Researcher: What surface of the target does this binder cover?

Modeller: A largely helical face of a DUF2336 domain-containing protein from Phyllobacteriaceae. The structures and changes in binding are all computed, and none is confirmed by measurement.

Researcher: The target sequence is: MTNDRIALMLHQNAERFARLRAPSPEDRARFEKQLLENIDLVSDEHLRAIAGTLAPLETTPLEVAHFLCEVEETIAAPFIARSAVLDDQILLDIIARHGAGARTRAIARRRALSGPVRAGLRTLEDPAIDRALELRQTARPSEPAGTPGQPRGTIAQRLDAEVLGQVATLAGIESRPLFETALADSTGLSMTSARILCDDPTSRNFLFALRFMGFSDKQALSVFKGLAPDLATDDDVEERFREAYRLVTSSEAAQRVRGWQLDEIRSLATLQPASQDEPPSQERQRGAA

The starting design, a 63-residue minibinder, is: MSVEEFLHWLINELVLIYIEIQRLEEKFPGNREVQEILDEAELFVERYFLEVWRRFEEEERRR

Computed backbone of the complex, before any changes:
């Protein structure tokens, strides 16, 4: 209890710090001291949230940034990829200290790379890094993401549906975020909708999403087992999932996914609540049964 | 949540996905079929990285 309370306080302190437009040197020093003196009390879950809050900030204290680059790689790597305060010297130090791995591969995926940092990365002779650097050179910054009037920029439309399905199956076993991304891309839905679907993997809506993505019965079951391992230990639940999935047709799935796509479009169009103050002058056809 | 906040969140998630792809590659080092599938997934994620950063630059220019 005490450690969770302190970790929550430190996360709230990071959020307060992030809202400061021009933090004074005293603000930075206080935040840095509070965080680093108590860092042993912070779980990886809370530390991940703190790193996420700090990464886009140009105001993050450098000593905090240095620390975050050295923590567990699932926290450090996203921070390194995103951080606004890491200059070339810090990045070259990371390359020298860590060599090829998640941290230096995250450097290769930063928004911008200087010549010296590119050269440092190439010394590692890591195929994943070299491929990332080659793709950056061949990418055209001004090229349209897609053709006007058609969603050609979706990654799922560029890949064989069978290959995407195999990747999503493996990711569903090992990585929910990978599966959520593949689901959103394949269905054209928001990441929020994809997460909601994955939160309830026994729902018919989830079965529609899987059928739309083109998963076989075996692949769908593998994804279910990966997303809900506790439920998947029950043979009755597994059999009900298998039976329910066989009853979902591709045509029905396509119809439901199209409906969700349209609902999201309508929701974006109604973000302005201009009609809340409508005068209660006369009855309209609202609520007429 | 602003568009910039969403794009930053998305970059964070894409880095995590890339780490998981790499972990899967390490789990199946001798299986060429799995390695080829994961290589295609890596290219997929990498192109998505580039698109997200491109959109982030567009949002900054609008301010």
């Amino acid at each position: 209890m005490t450690n969770d309370r302190i970790a929550l306080m430190l996360h709230q302190n990071a959020e307060r710090f992030a809202r400061l437009r021009a933090p004074s040197p005293e603000d930075r020093a206080r935040f840095e001291k509070q965080l680093l003196e108590n860092i042993d009390l912070v779980s990886d879950e809370h530390l991940r949230a703190i790193a996420g809050t700090l990464a886009p900030l140009e105001t993050t204290p450098l000593e905090v940034a240095h620390f975050l680059c050295e923590v567990e790689e699932t926290i450090a790597a996203p921070f390194i990829a995103r951080s606004a305060v890491l200059d070339d010297q810090i990045l070259l130090d990371i390359i020298a200290r860590h060599g090829a791995g998640a941290r230096t591969r995250a450097i290769a995926r930063r928004r911008a790379l200087s010549g010296p940092v590119r050269a440092g990365l190439r010394t590692l002779e890591d195929p994943a890094i070299d491929r990332a650097l080659e793709l950056r050179q061949t990418a055209r910054p001004s090229e349209p993401a897609g053709t006007p009037g058609q969603p050609r920029g979706t990654i799922a439309q560029r890949l064989d549906a069978e290959v995407l399905g195999q990747v999503a199956t493996l990711a569903g076993i090992e990585s929910r975020p990978l599966f959520e991304t593949a689901l959103a891309d394949s269905t054209g839905l928001s990441m929020t909708s994809a997460r909601i679907l994955c939160d309830d993997p026994t729902s018919r809506n989830f079965l529609f999403a899987l059928r739309f993505m083109g998963f076989s019965d075996k692949q769908a079951l593998s994804v279910f087992k990966g997303l809900a391992p506790d439920l998947a230990t029950d043979d009755d639940v597994e059999e009900r999932f298998r039976e329910a999935y066989r009853l979902v047709t591709s045509s029905e799935a396509a119809q439901r996914v199209r409906g969700w796509q349209l609902d999201e479009i309508r929701s974006l169009a109604t973000l302005q609540p201009a009609s809340q103050d409508e005068p209660p002058s006369q009855e309209r056809q609202r609520g007429a049964a | 949540m602003s568009v910039e906040e969403f794009l930053h969140w998305l970059i964070n998630e894409l880095v995590l996905i890339y780490i998981e792809i790499q972990r899967l590659e390490e789990k199946f080092p001798g299986n060429r079929e799995v390695q080829e599938i994961l290589d295609e997934a890596e290219l997929f994620v990498e192109r998505y990285f580039l698109e997200v950063w491109r959109r982030f630059e567009e949002e900054e220019r609008r301010r």

Each variant is compared with the template, meaning the best design so far. Would the binder swaps I17->F, Y18->F, E40->G and W53->S hurt how it sticks?

Modeller: Yes, they are predicted to hurt. In the template, Y18 on the first helix hydrogen-bonds to target R109, while W53 on the second bonds to that arginine's backbone and rests against target R110 and R111. I17 and E40 make no lasting contact. The variant cannot be placed reliably. Losing those hydrogen-bonding groups may matter, but no swap can be singled out.

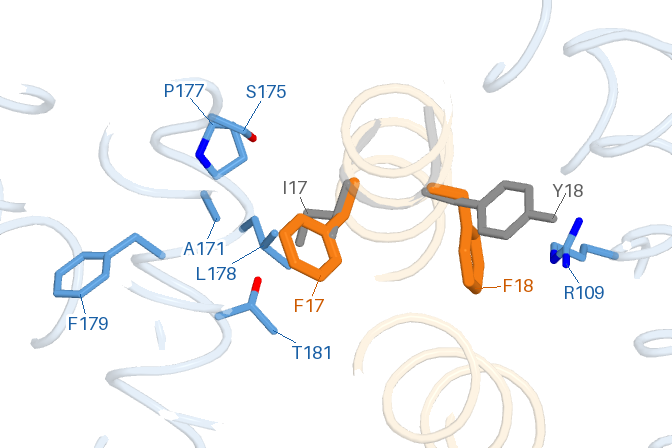
Y18->F and I17->F are overlaid on the template's pose near target R109, S175 and L178, with old side chains gray, new ones orange and target residues blue. In every panel, a dashed line is a polar contact in that particular model; the text goes by what most predictions agree on, which may be fewer bonds.

Researcher: Do R23->H and L24->N push affinity up or down?

Modeller: Far down, in the prediction. Binder R23 forms salt bridges with target E72 and E73, whereas L24 has no regular partner. The variant's position is uncertain, but a shorter, mostly neutral histidine would probably replace those bridges poorly. Asparagine may also weaken the first helix.

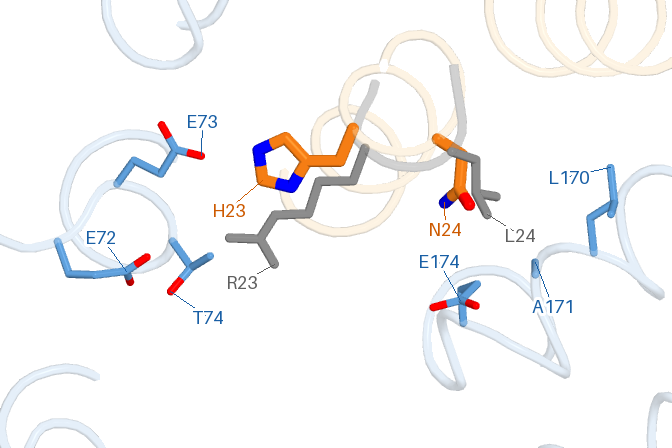
R23->H and L24->N are laid onto the template's pose near target E72, E73 and E174.

Researcher: For my report, what is the expected effect of I21->F?

Modeller: It is expected to diminish binding greatly. I21, on the first helix, has no persistent target contact, and no dependable arrangement emerges with phenylalanine. The ring may be too bulky, but the contacts do not explain the loss.

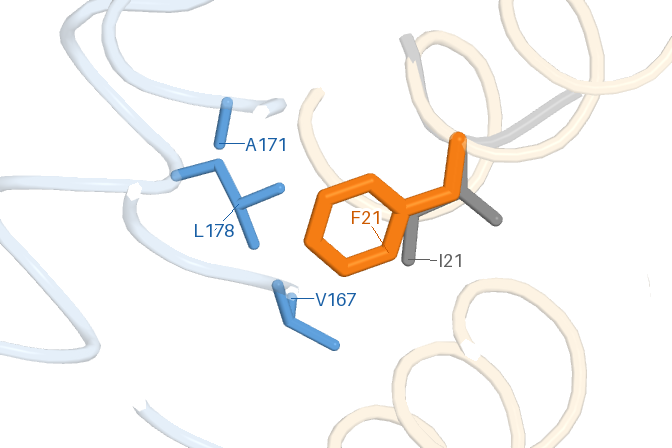
I21->F is superimposed on the template's pose beside target V167, A171 and L178.

Researcher: What's E46->H likely to do to binding?

Modeller: Diminish it sharply, the prediction says. From the second helix, E46 forms a salt bridge with target R109 and lies against A132 and L135. Where histidine would sit is unclear, though exchanging a negative charge for a ring plausibly spoils that fit.

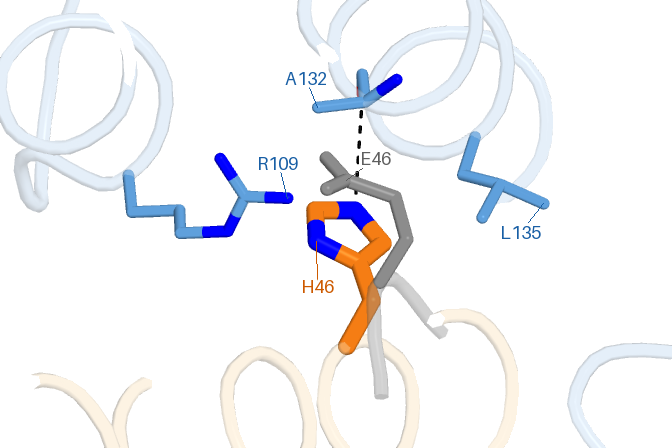
E46->H is shown with target R109, A132 and L135.

Researcher: How would you characterise the impact of H8->E and R23->P on the bound state?

Modeller: It is predicted to be strongly destabilised. Binder H8 touches target P56 and R82, with a backbone hydrogen bond to the latter, and binder R23 pairs with target E72 and E73. The new contacts are unresolved. Proline removes the positive charge and tends to break helices, making it a suspect, although H8->E may contribute.

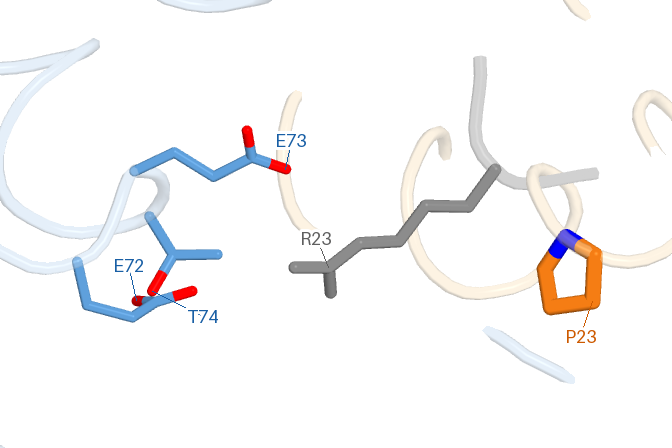
R23->P is overlaid on the template's pose beside target E72, E73 and T74.

Researcher: Would V15->F with Y18->E tighten or loosen the grip?

Modeller: Loosen it, as modelled. Binder V15 nestles against target A77 and P78, and binder Y18 against target R105 and R109. The variant has no trustworthy placement. Glutamate could suit those arginines in charge, while phenylalanine could crowd the valine's site, but their effects cannot be separated.

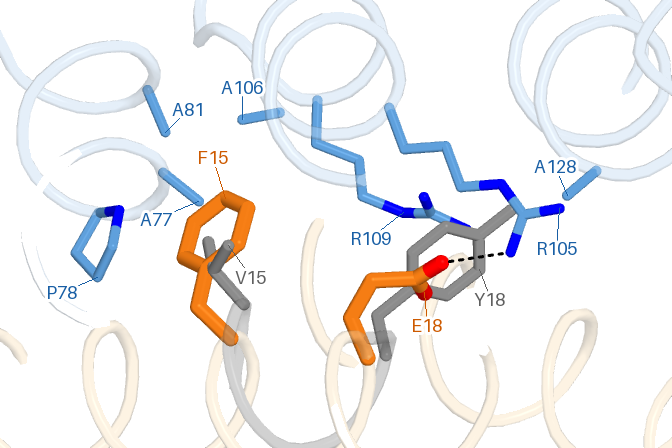
V15->F and Y18->E appear with target A77, P78, R105 and R109.

Researcher: Would F49->W and L50->I hurt how the binder sticks?

Modeller: No, no real effect is predicted, so the template stays. The binder shifts, yet W49 still leans on target R109 and I50 on target L135, as their predecessors do. These second-helix sites seem to tolerate similar aromatic and aliphatic side chains.

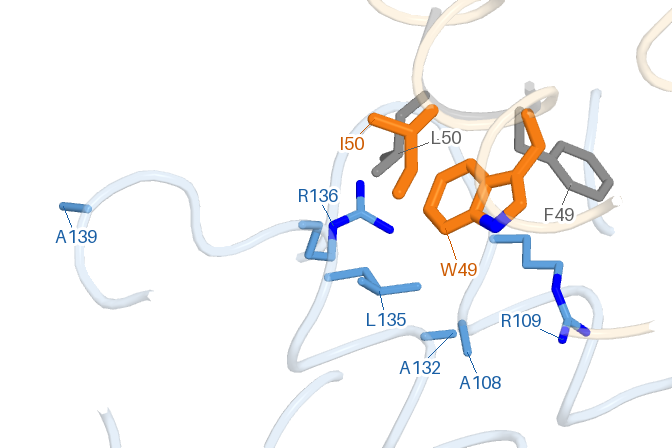
F49->W and L50->I are shown near target R109, L135 and R136.

Researcher: Does Y18->D move affinity up or down?

Modeller: Up, by the prediction, and this variant becomes the template. Tyrosine's packing against target R105 and R109, and its hydrogen bond to R109, give way to a salt bridge with R109. A compact acid appears to suit this positive patch. The binder also repositions, bringing its L10 against target M191, its I21 against target L178, and its E13 into a salt bridge with target R195. Those contacts may supply part of the gain.

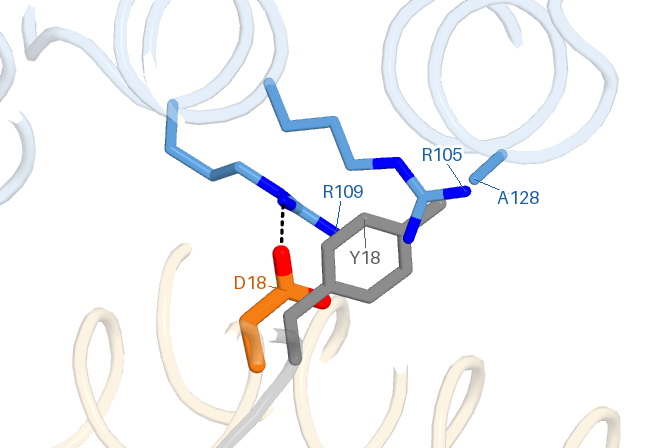
Y18->D is shown with target R105, R109 and A128.

Researcher: Briefly, what effect should I expect from I19->E and E25->D?

Modeller: They are expected to diminish binding severely. Binder I19 sits against target T74 and A102, and binder E25 pairs with target R105. The variant's placement is unreliable, so I can only infer that burying a charge at 19 is costly, or that the shorter acid at 25 falls short of its partner.

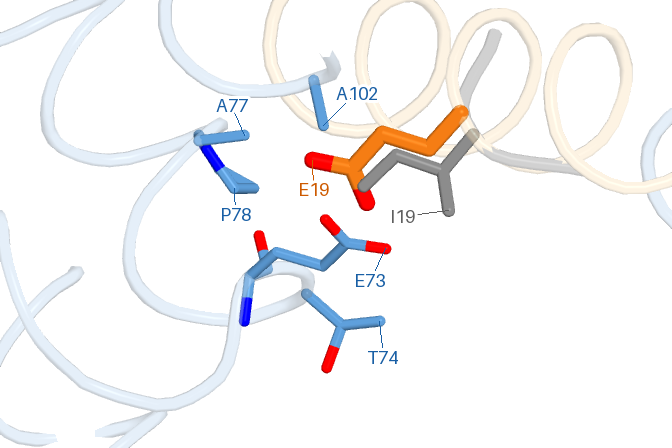
I19->E is laid onto the template's pose near target E73, T74 and A102.

Researcher: What are D18->Y and F44->L likely to do?

Modeller: Weaken binding, according to the prediction. Tyrosine regains its earlier contacts but gives up the salt bridge to target R109. Binder F44 touches target I155, T181 and D185, which leucine does not maintain. As the binder moves, its Q22 gains a hydrogen bond to target R105, while its W9 and L10 leave target M191. Undoing a favorable swap probably costs something, and losing the ring at 44 may too.

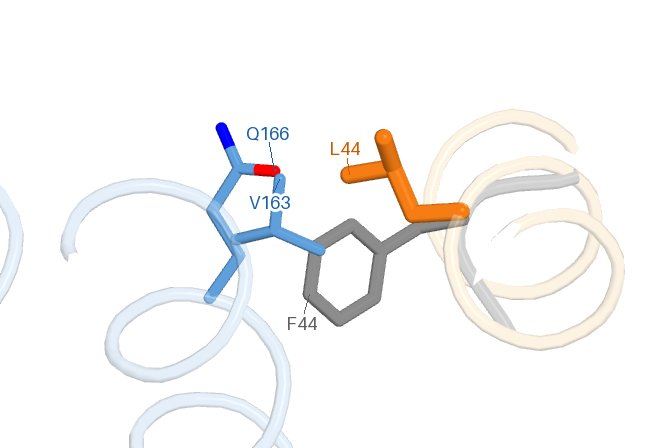
F44->L is shown near target V163 and Q166, with the old binder laid onto the new pose.

Researcher: How do N12->I, E46->Y, E51->T and E60->L affect the bound state?

Modeller: The computed bound state is greatly destabilised. Binder E46 and E60 give up salt bridges to target R109 and R111 respectively, and position 51 loses its hydrogen bond to target T147. Binder I12 adds contact with target R82 and Y46 hydrogen-bonds to target R136, but the shifted binder sheds packing elsewhere. Removing several acids beside an arginine-rich surface is a plausible cause.

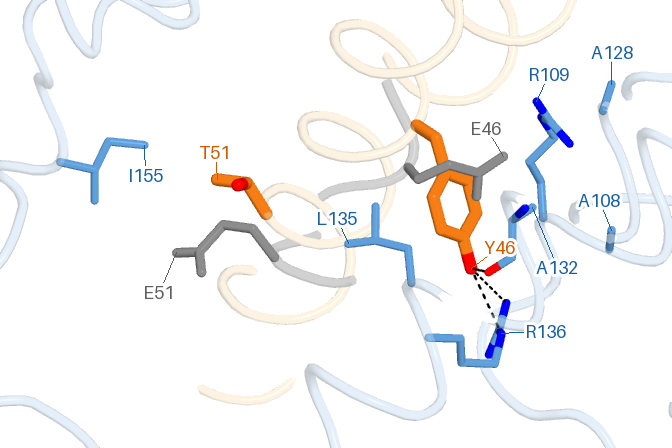
E46->Y and E51->T appear with target R109, L135, R136 and I155.

Researcher: Would Y48->M and R54->E tighten or loosen the hold?

Modeller: Tighten it, as modelled, and both enter the template. Binder Y48 rests on target A145 and G146, and binder R54 grazes target P141 and P144. Neither replacement holds a contact, so local interactions do not explain the gain. The binder resettles, its W9 and L10 leaving target M191 while its D18 adds a salt bridge to target R105. That bridge or the more negative overall charge may help.

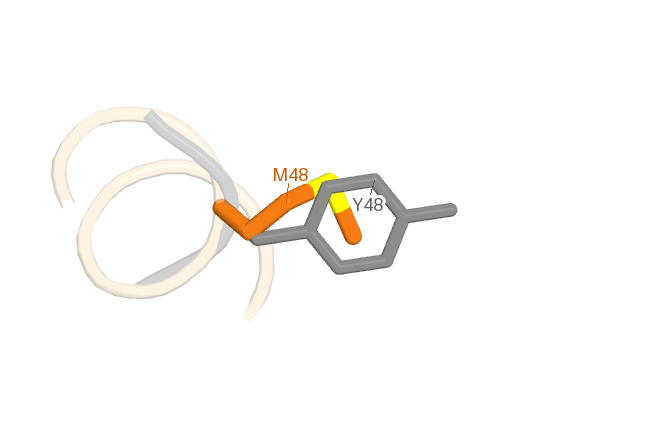
Y48->M is shown with the old binder laid onto the new pose and no target residue close enough to draw.

Researcher: Would E25->R and E46->N hurt binding?

Modeller: No, they are actually predicted to help, and both are carried forward. Binder N46 keeps contact with target A132 and replaces the salt bridge to target R109 with a hydrogen bond, so charge at 46 seems dispensable here. Histidine and tyrosine may fare badly through their shape instead. Binder E25 has no stable partner in this template, and R25 lies near target R131, a like-charge pairing that hardly explains a gain. The pose also changes, letting binder E54 hydrogen-bond to target S142. Neither swap can take sole credit.

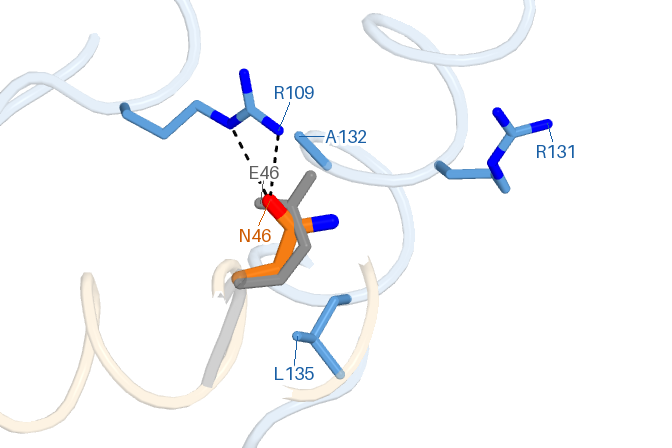
E46->N is shown near target R109, R131 and A132, with the old binder laid onto the new pose.

Researcher: Do F6->Q and E54->I send affinity up or down?

Modeller: Neither direction, the prediction suggests, and the template is unchanged. Binder position 6 loses contact with target S190, and position 54 trades its hydrogen bond to target S142 for a brush with P141. Binder E20 gains a hydrogen bond to target S175, while binder H8 and N12 lose theirs to target R82. These changes may be minor or may cancel.

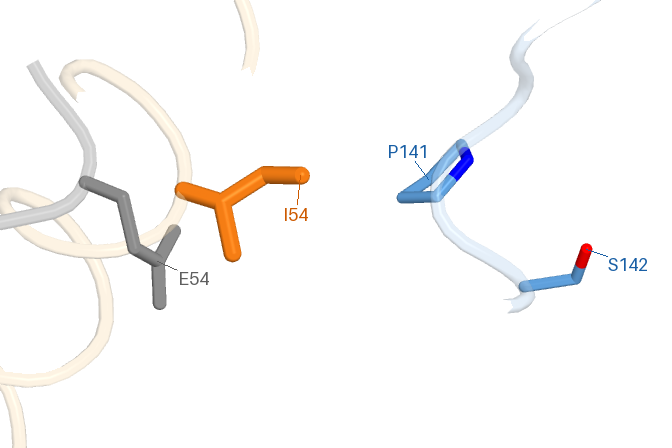
E54->I is shown beside target P141 and S142.

Researcher: In short, what is the expected effect of D18->A and E42->V?

Modeller: Binding is expected to fall steeply. In the template, D18 forms salt bridges with target R105 and R109, and E42 with target R131. No convincing complex emerges for the variant. Neither nonpolar replacement can pair with arginine, which suggests that one or both acids are important anchors.

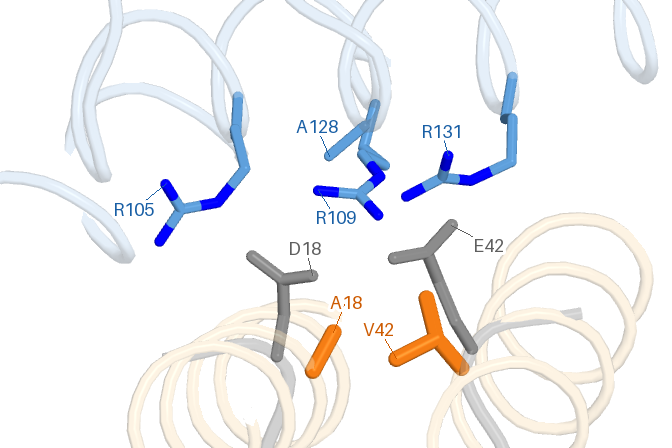
D18->A and E42->V are overlaid on the template's pose near target R105, R109 and R131.

Researcher: What are N12->D, R47->V, R55->N and F56->I likely to do to binding?

Modeller: Enhance it, by the prediction, so they join the template. Binder D12 stays against target P78 and R82, turning a hydrogen bond with R82 into a salt bridge. Position 47 only skims the target before and after, 55 has no lasting contact, and 56 loses its contact with target R111. Elsewhere, binder R23 pairs with target E174, and binder H8 leaves target P56. The new bridges and the removal of positive charges could both help, though no swap is isolated.

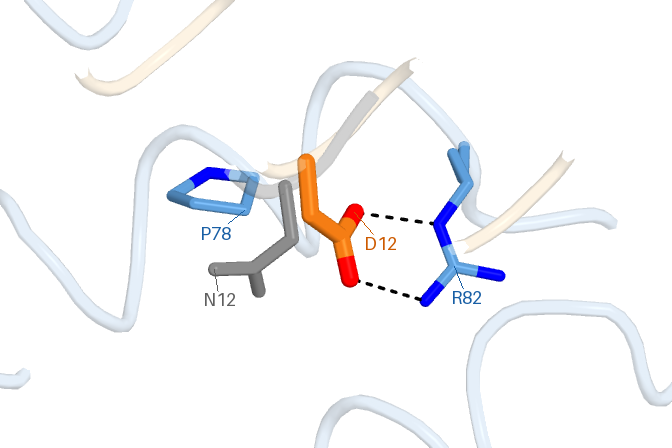
N12->D is shown with target P78 and R82.

Researcher: Which design ranks best overall?

Modeller: That last variant, which is predicted to bind far better than the start and has a confidently modelled interface. It carries N12->D, Y18->D, E25->R, E46->N, R47->V, Y48->M, R54->E, R55->N and F56->I.

Its sequence is: MSVEEFLHWLIDELVLIDIEIQRLREKFPGNREVQEILDEAELFVNVMFLEVWENIEEEERRR

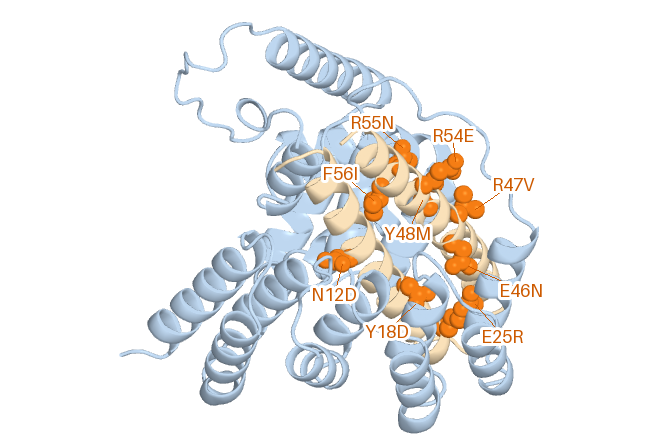
The whole final complex shows the target in pale blue and the binder in pale orange, with side chains that differ from the start as orange spheres.

Researcher: What does this target want from a binder?

Modeller: The predictions favor acids placed against its arginines. Binder D18, pairing with target R105 and R109, has the clearest support because its swap helps alone. Binder D12 meets target R82, E42 meets target R131, E51 meets target R158, and E57 and E60 meet target R111. Charge matching is local, however: binder R23 faces a target acid, and neutral asparagine serves at 46.

They also favor nonpolar packing, with binder V15, L16 and I19 on the patch around target T74, P78 and A102, and binder F44 and M48 against target I155. An aromatic at 49 suits target R109, and leucine or isoleucine at 50 suits target L135. Binder W53 supplies both packing and a hydrogen bond to the backbone of target R109.

The clearest things to avoid in the binder are phenylalanine at 21 and histidine at 46. With less certainty, since these swaps come in groups, the predictions also disfavor bulk at 15, charge at 19, histidine or proline at 23, tyrosine at 46, serine at 53, and stripping the acids from 18 and 42.